A methionine lies in the middle of a helical face of the target, its greasy side chain surrounded by arginines, a glutamate, a glutamine and a small alanine. The target is a DinB-like domain-containing protein from unclassified Armatimonadota, and the sequence used here may be just one domain of it.

Target sequence: MTTKDLLLDHLDVTFERETWQPPLGMAVEGLTAAQAAWKPSPERHSIWQIVRHVILWKQGVLDAWDGKVQDEKELERQDWQEASGDDAAWQADLRSLRETTMQIKARVRTLDDAALAAPIPTYANYPDQTLSVRLARMATHDIYHAGQIRYIRALQGA

Starting binder, a 77-residue minibinder: PKFSPKELEIFNAYGEAAERGDLEGMYKALSKYQSPSEQEFIKKSLENGESKVAVLFVADMLFSEERAEVFREKFAQ

The predicted pose of the binder on its target:
């Protein structure tokens, strides 16, 4: 089993393929915009904020991969902004979540182990963070938030 | 049949366009059932000479797993 095979399996079971627990893509199914926007308290994030947070960081992986310089202050500014709208806006963000994930998977399917072991071009100050390490952490991030989302669903009976 | 009507439409239209080197036909086949942002990803992939990335993306987005593998093996080698 290659590093690529393991990584693709991990990306799959954390997003769309259920094994022991619902992955991120399943954790968001069936929610209305109102349910997604609901906050457990003013200090806690909604499911919708979590979804946009995940999209932001996945897009950051794609941008870094394409050689775009990462502005960490701008990413921090965009992160956790308020998220609300109608059901169409919610469904558009869910589609964006899936699209961004599948763009990453499509790119990984074309790589060899040498490319996966290479530093990310725009992360020159982080030579230990290879593409494979970044993608594995991204997949772990998906399942972490899937757990949060299921808990927030349970708090509201969704 | 294993292929749904939508899957078969994409498979055949892409295959015919790819055989001719018809980039516009390849784009139309892959983009037909995609959102504007998905279409832009497909377009950029094809413009960059990365038709394999575009095929792999559409396979994962629109095909069942068994037929996705057939599509990938045929056109994303």
């Amino acid at each position: 089993m290659t590093t690529k095979d393991l990584l693709l399996d991990h990306l799959d079971v954390t997003f769309e393929r259920e094994t022991w627990q619902p992955p991120l893509g399943m954790a968001v199914e069936g929610l209305t915009a109102a349910q997604a926007a609901w906050k457990p308290s003013p200090e806690r994030h909604s499911i919708w904020q979590i979804v946009r947070h995940v999209i932001l960081w996945k897009q950051g992986v794609l941008d870094a991969w394409d050689g775009k310089v990462q502005d960490e202050k701008e990413l921090e500014r965009q992160d956790w902004q308020e998220a609300s709208g109608d059901d169409a806006a919610w469904q558009a963000d869910l589609r964006s979540l899936r699209e961004t994930t599948m763009q990453i998977k499509a790119r990984v399917r074309t790589l060899d182990d040498a490319a996966l072991a290479a530093p990310i071009p725009t992360y020159a100050n982080y030579p230990d963070q290879t593409l494979s390490v970044r993608l594995a952490r991204m997949a772990t991030h998906d399942i972490y938030h899937a757990g949060q989302i299921r808990y927030i669903r349970a708090l509201q009976g969704a | 049949p294993k292929f749904s009507p939508k899957e078969l439409e994409i498979f055949n239209a892409y295959g015919e366009a790819a055989e001719r080197g018809d980039l516009e036909g390849m784009y139309k086949a892959l983009s037909k059932y995609q959102s504007p942002s998905e279409q832009e990803f497909i377009k950029k992939s094809l413009e960059n000479g990365e038709s394999k990335v575009a095929v792999l993306f559409v396979a994962d987005m629109l095909f069942s797993e068994e037929r996705a593998e057939v599509f990938r093996e045929k056109f994303a080698q």

The structures and binding effects described here are all inferred by computation, and none has been measured.

That methionine is the target's M102, and at the start F57, D60 and M61 from the binder's fourth helix all rest against it. L56, on the same helix, covers target A106 and R109. From the binder's third helix, S37 and E38 meet target E99 and F41 lies against target Q103, while the fifth helix brings R72 alongside target R109. Each trial edits the incumbent, the best design so far, and is judged against it.

Trial 1 is L56A, which is predicted to strengthen binding. The leucine spans target A106 and R109, whereas the alanine touches only A106, and binder V53, a turn away, now settles onto target A106 and T110. My reading is that removing bulk lets this end of the fourth helix seat more closely. L56A is carried forward.

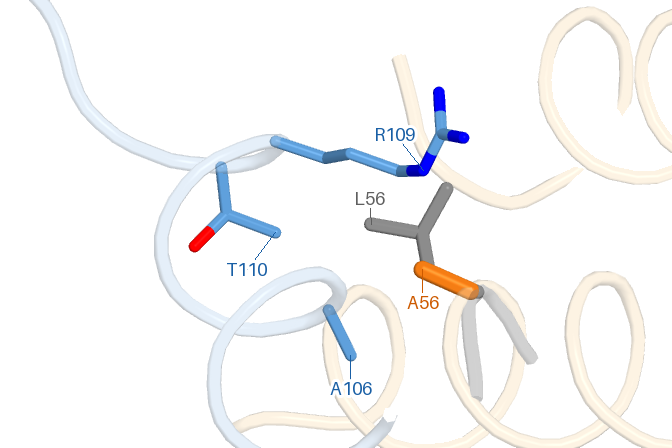
L56A is shown with the old side chain in gray, the new one in orange, and target A106, R109 and T110 in blue. In every panel, a dashed line is a polar contact in that particular model; the text goes by what most predictions agree on, which may be fewer bonds.

Trial 2, M61A, underperforms in silico. The binder's methionine lies against target R98 and M102 and makes a backbone hydrogen bond with R98. Alanine only grazes M102, and binder D60 also loses its backbone hydrogen bond with R98. A long, flexible nonpolar side chain probably suits this spot because it can cover both the target's methionine and the arginine's aliphatic stem.

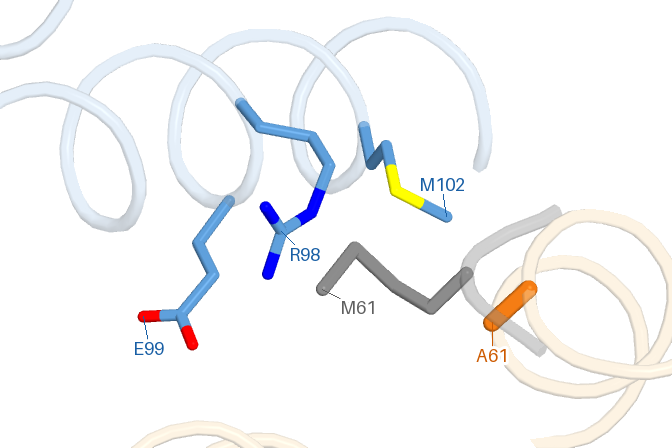
M61A is shown with target R98, E99 and M102.

Trial 3 pairs S37R with R72E and comes out far behind in the prediction. In the incumbent, S37 hydrogen-bonds to target E99 and R72 lies against target R109. Both edits offer complementary charges on paper, but the variant cannot be placed reliably on the target, and this trial cannot divide the blame between them.

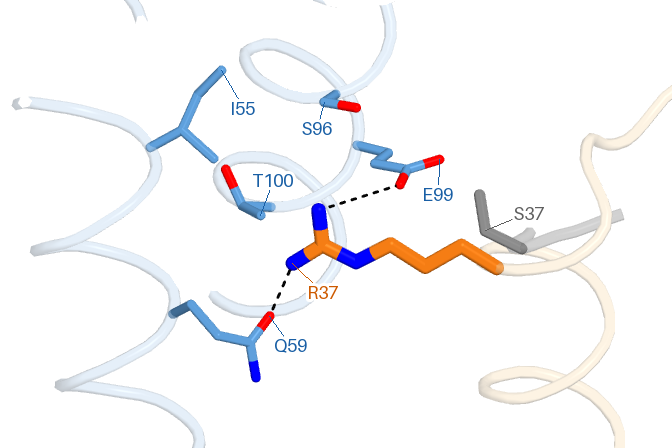
S37R is shown among target I55, Q59, S96, E99 and T100.

In trial 4 the edit is Q34I, and the predicted effect is strongly negative. This loop glutamine only brushes target R95, and isoleucine makes no consistent contact. Elsewhere, binder E38 loses its salt bridge to target R95, F57 leaves target E99, and D60 loses its backbone hydrogen bond with target R98. A branched hydrophobic residue may reshape the loop leading into the third helix, though the contacts hardly explain so large a loss.

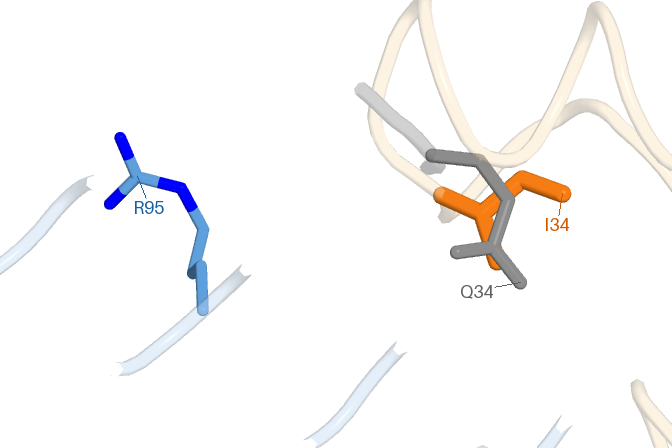
Q34I is shown near target R95.

Trial 5 makes R72E alone, and it underperforms badly in silico. The arginine packs against target R109 despite their like charges, and glutamate replaces that arrangement with a salt bridge, so simple charge pairing does not explain the result. Arginines can stack their flat guanidinium groups, and binder D60 already pairs with R109, so perhaps a second acid upsets a balanced cluster.

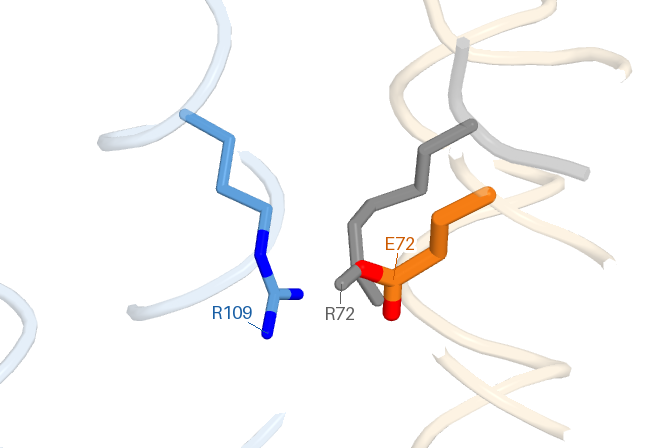
R72E is shown beside target R109.

Trial 6, K52E, leaves predicted binding about the same. The lysine, on the fourth helix, scarcely reaches target T110. Glutamate packs against it, and binder Y33 gains a backbone hydrogen bond with target R95. These additions at the rim bring no evident benefit, and the incumbent keeps K52.

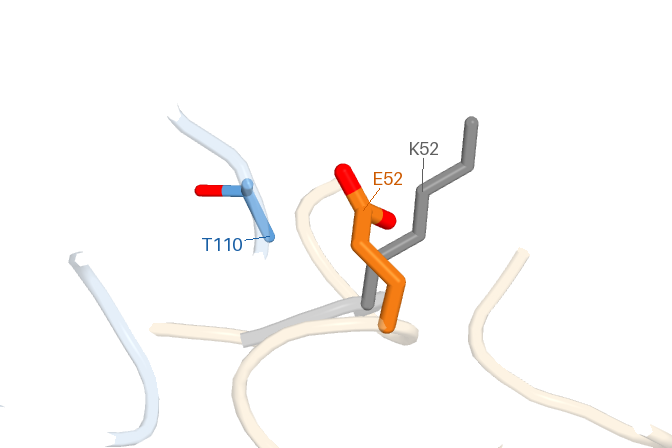
K52E is shown with target T110.

Trial 7 puts K52T at the same position and is predicted to weaken binding. Threonine skims target T110 much as lysine does, so the contacts offer no explanation. Its beta-branched side chain is less comfortable in a helix than lysine or glutamate, which could account for both results here.

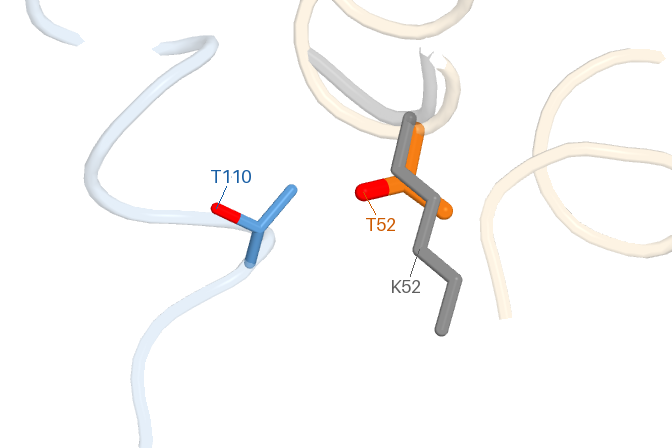
K52T is shown with target T110.

With F41L, trial 8 comes out far behind in the prediction. Both side chains reach from the third helix to target Q103, so the contact itself survives. I suspect its quality matters: an aromatic ring gives the glutamine a broad, flat surface that leucine cannot supply.

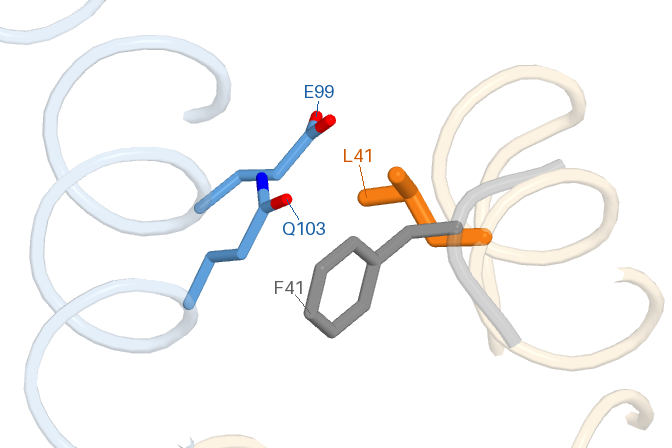
F41L is shown with target E99 and Q103.

Trial 9 combines F41A and F57W, with a strongly negative predicted effect. The two phenylalanines share target Q103, and F57 also covers target E99 and M102. Shrinking one while enlarging the other leaves no dependable model of the complex. The larger ring apparently cannot make up for the missing one, although neither edit is isolated.

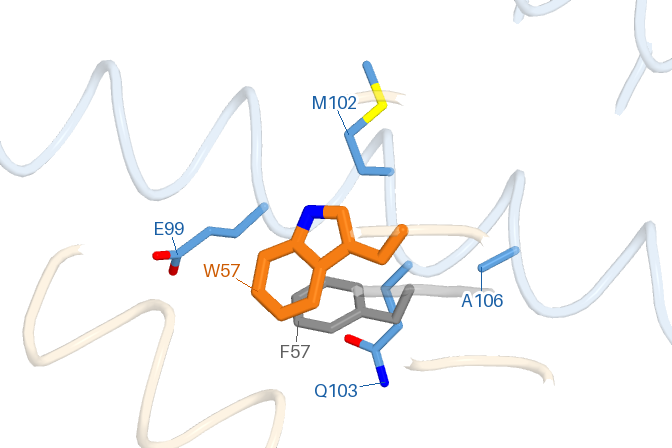
F57W is shown with target E99, M102, Q103 and A106.

Trial 10, V53Y, is predicted to weaken binding greatly. Valine sits against target A106 and T110, and with tyrosine the binder finds no convincing placement. The helices probably approach too closely over these small target residues to admit a phenol ring.

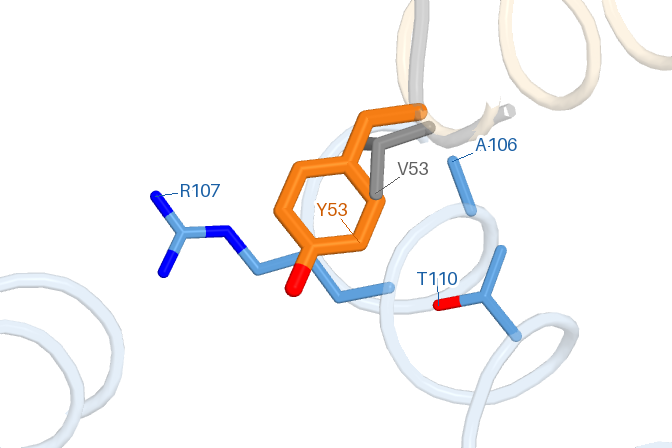
V53Y is shown with target A106, R107 and T110.

F57L and R72Q together make trial 11, which underperforms by a wide margin in silico. The binder gives up both the ring over target E99, M102 and Q103 and the arginine beside target R109. The resulting pose is too uncertain to interpret, and either change could be responsible.

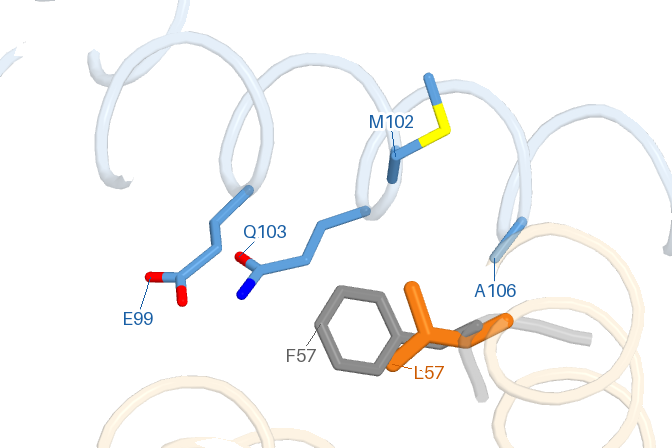
F57L is shown with target E99, M102, Q103 and A106.

For trial 12, E38R, the predicted effect is negative. The glutamate forms a salt bridge with target R95 but sits close to the like-charged E99. Arginine bridges to E99 instead and meets a like charge of its own in target R98, while binder D60 and M61 both lose their backbone hydrogen bonds with R98. On a surface of such mixed charge, the reversal seems to trade one repulsion for another and disturb the central contacts as well.

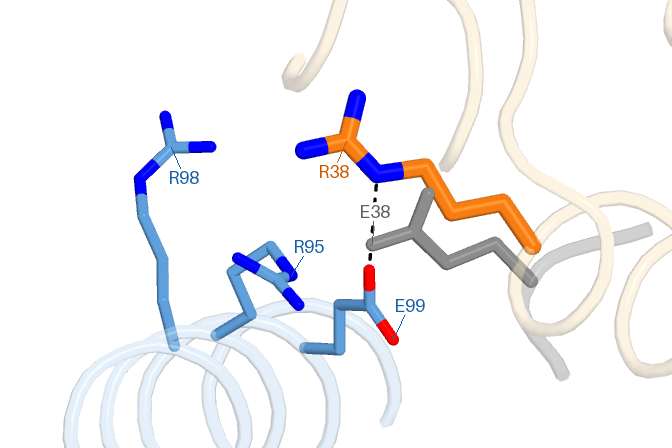
E38R is shown with target R95, R98 and E99.

Trial 13 brings S35E with A56I and comes out behind in the prediction. The loop serine only grazes target R95 and E99, whereas glutamate lies against R95. Isoleucine extends from target A106 to R109, and binder D60 loses its salt bridge with R109. Renewed crowding at position 56 would agree with the first trial, but S35E may contribute too.

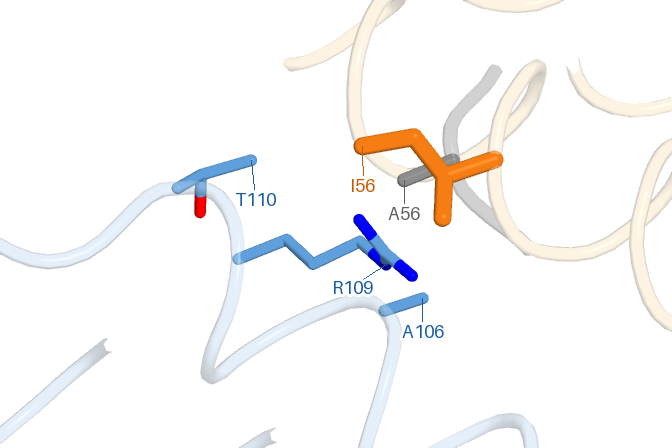
A56I is shown with target A106, R109 and T110.

Trial 14, F41M with R72Q, is predicted to weaken binding sharply. The edits alter the binder's partners for target Q103 and R109 at once, and no trustworthy pose emerges. R72Q has now appeared in two such pairs, but its own cost remains unknown.

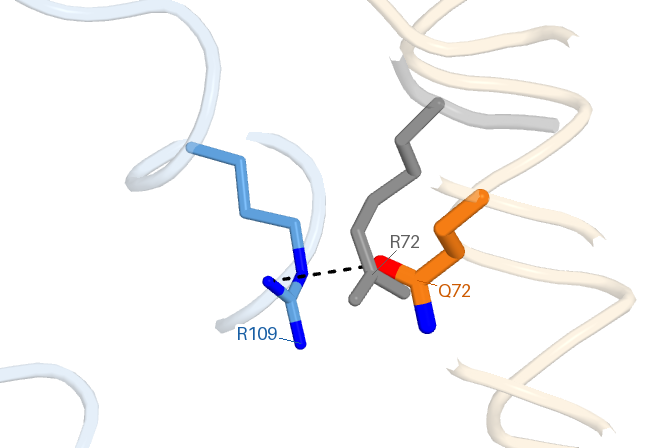
R72Q is shown beside target R109.

Trial 15 takes F41M by itself, and it underperforms in silico. Methionine keeps the contact with target Q103 and costs less than leucine does, perhaps because a flexible chain can follow more of the ring's outline. The loss is also milder than in trial 14, which suggests that R72Q adds to the damage there.

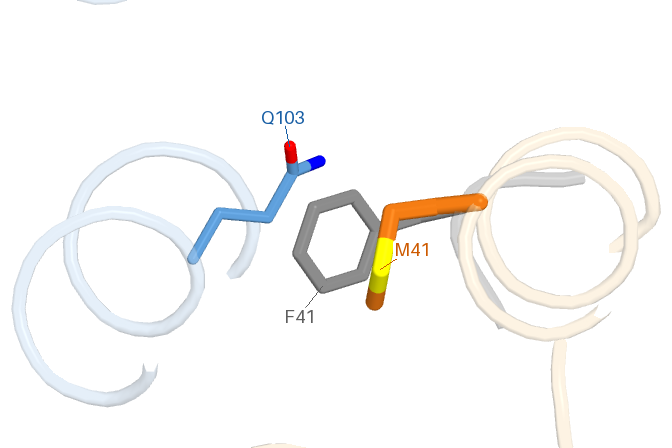
F41M is shown with target Q103.

In trial 16, F41R, the predicted effect is large and negative. The ring against target Q103 becomes a long, charged side chain, and the binder no longer docks with any certainty. Although target E99 is nearby, the position seems to need nonpolar packing, with phenylalanine the best of the residues tried.

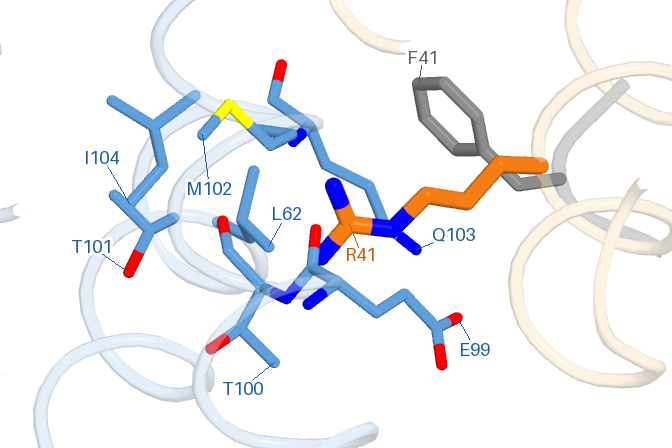
F41R, laid onto the incumbent's pose, is shown with target L62 and target E99 through I104.

Trial 17 joins E38G to M61E and is predicted to weaken binding. Glycine gives up the salt bridge to target R95 and may loosen the third helix. The glutamate at 61 gains a salt bridge with target R98 but loses the packing on M102, and the backbone hydrogen bonds from binder positions 60 and 61 to R98 both go. The edits cannot be separated, but the new ion pair evidently fails to cover their combined cost.

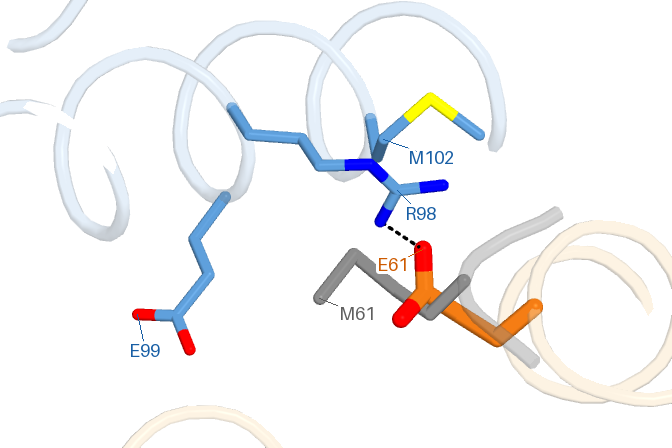
M61E is shown with target R98, E99 and M102.

Trial 18, E38A with L62Y, outperforms the incumbent in silico. Alanine surrenders the salt bridge to target R95 but also removes the acid next to target E99, which now hydrogen-bonds with binder S35. Binder D60 gains contact with target K105, while F57 leaves E99. Position 62, on the fourth helix, has no consistent target contact as either leucine or tyrosine. Relieving repulsion with a neutral, helix-friendly residue is an attractive explanation, but the tyrosine could act through the binder's own fold, so neither gets sole credit. Both edits are carried forward.

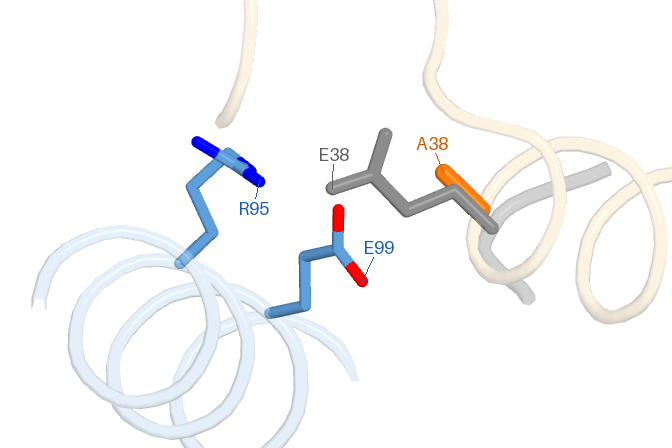
E38A is shown with target R95 and E99.

Trial 19 applies V53I and M61A to this new incumbent and comes out far behind in the prediction. Valine now touches target A106, R107 and T110, and isoleucine loses A106. Alanine at 61 retains the backbone hydrogen bond with target R98 and a contact with M102, but no longer packs against R98 or E99. M61A is already unfavorable in trial 2, and extra bulk at 53 may compound it, though the backgrounds differ.

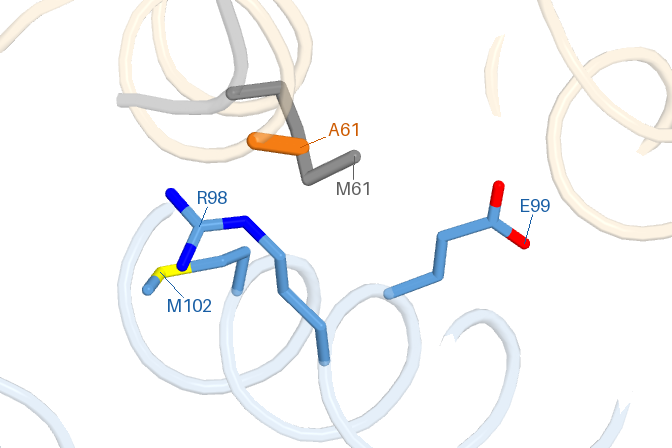
M61A is shown against target R98, E99 and M102.

The best design overall is that of trial 18, carrying E38A, L56A and L62Y. It comes out far ahead of the start in the prediction, and its interface is modelled with confidence.

Final sequence: PKFSPKELEIFNAYGEAAERGDLEGMYKALSKYQSPSAQEFIKKSLENGESKVAVAFVADMYFSEERAEVFREKFAQ

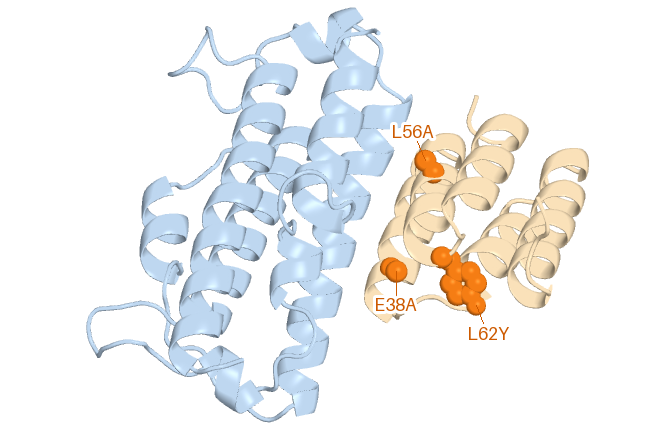
The final complex is shown with the target in pale blue, the binder in pale orange, and the side chains changed by E38A, L56A and L62Y as orange spheres.

The predictions favor a binder that covers the middle of this target helix with substantial nonpolar side chains: phenylalanine at 41 against target Q103, and methionine at 61 across target R98, E99 and M102. Binder F57 lies over M102 and Q103 and looks worth keeping, though it is only ever changed alongside another edit. Toward target A106 and T110 the preference is for small residues, valine at 53 and alanine at 56, and bulk there is best avoided.

Around that core, the favored design meets target E99 with neutral hydrogen-bonding serines at 35 and 37 and an alanine at 38. It holds target R98 through backbone hydrogen bonds from positions 60 and 61, and flanks target R109 with both D60 and R72. The predictions disfavor isoleucine at 34 and threonine at 52, even though those positions hardly touch the target. They also discourage choosing residues by opposite charge alone, since the variants that gain a salt bridge to target R98, E99 or R109 are all predicted to bind more weakly.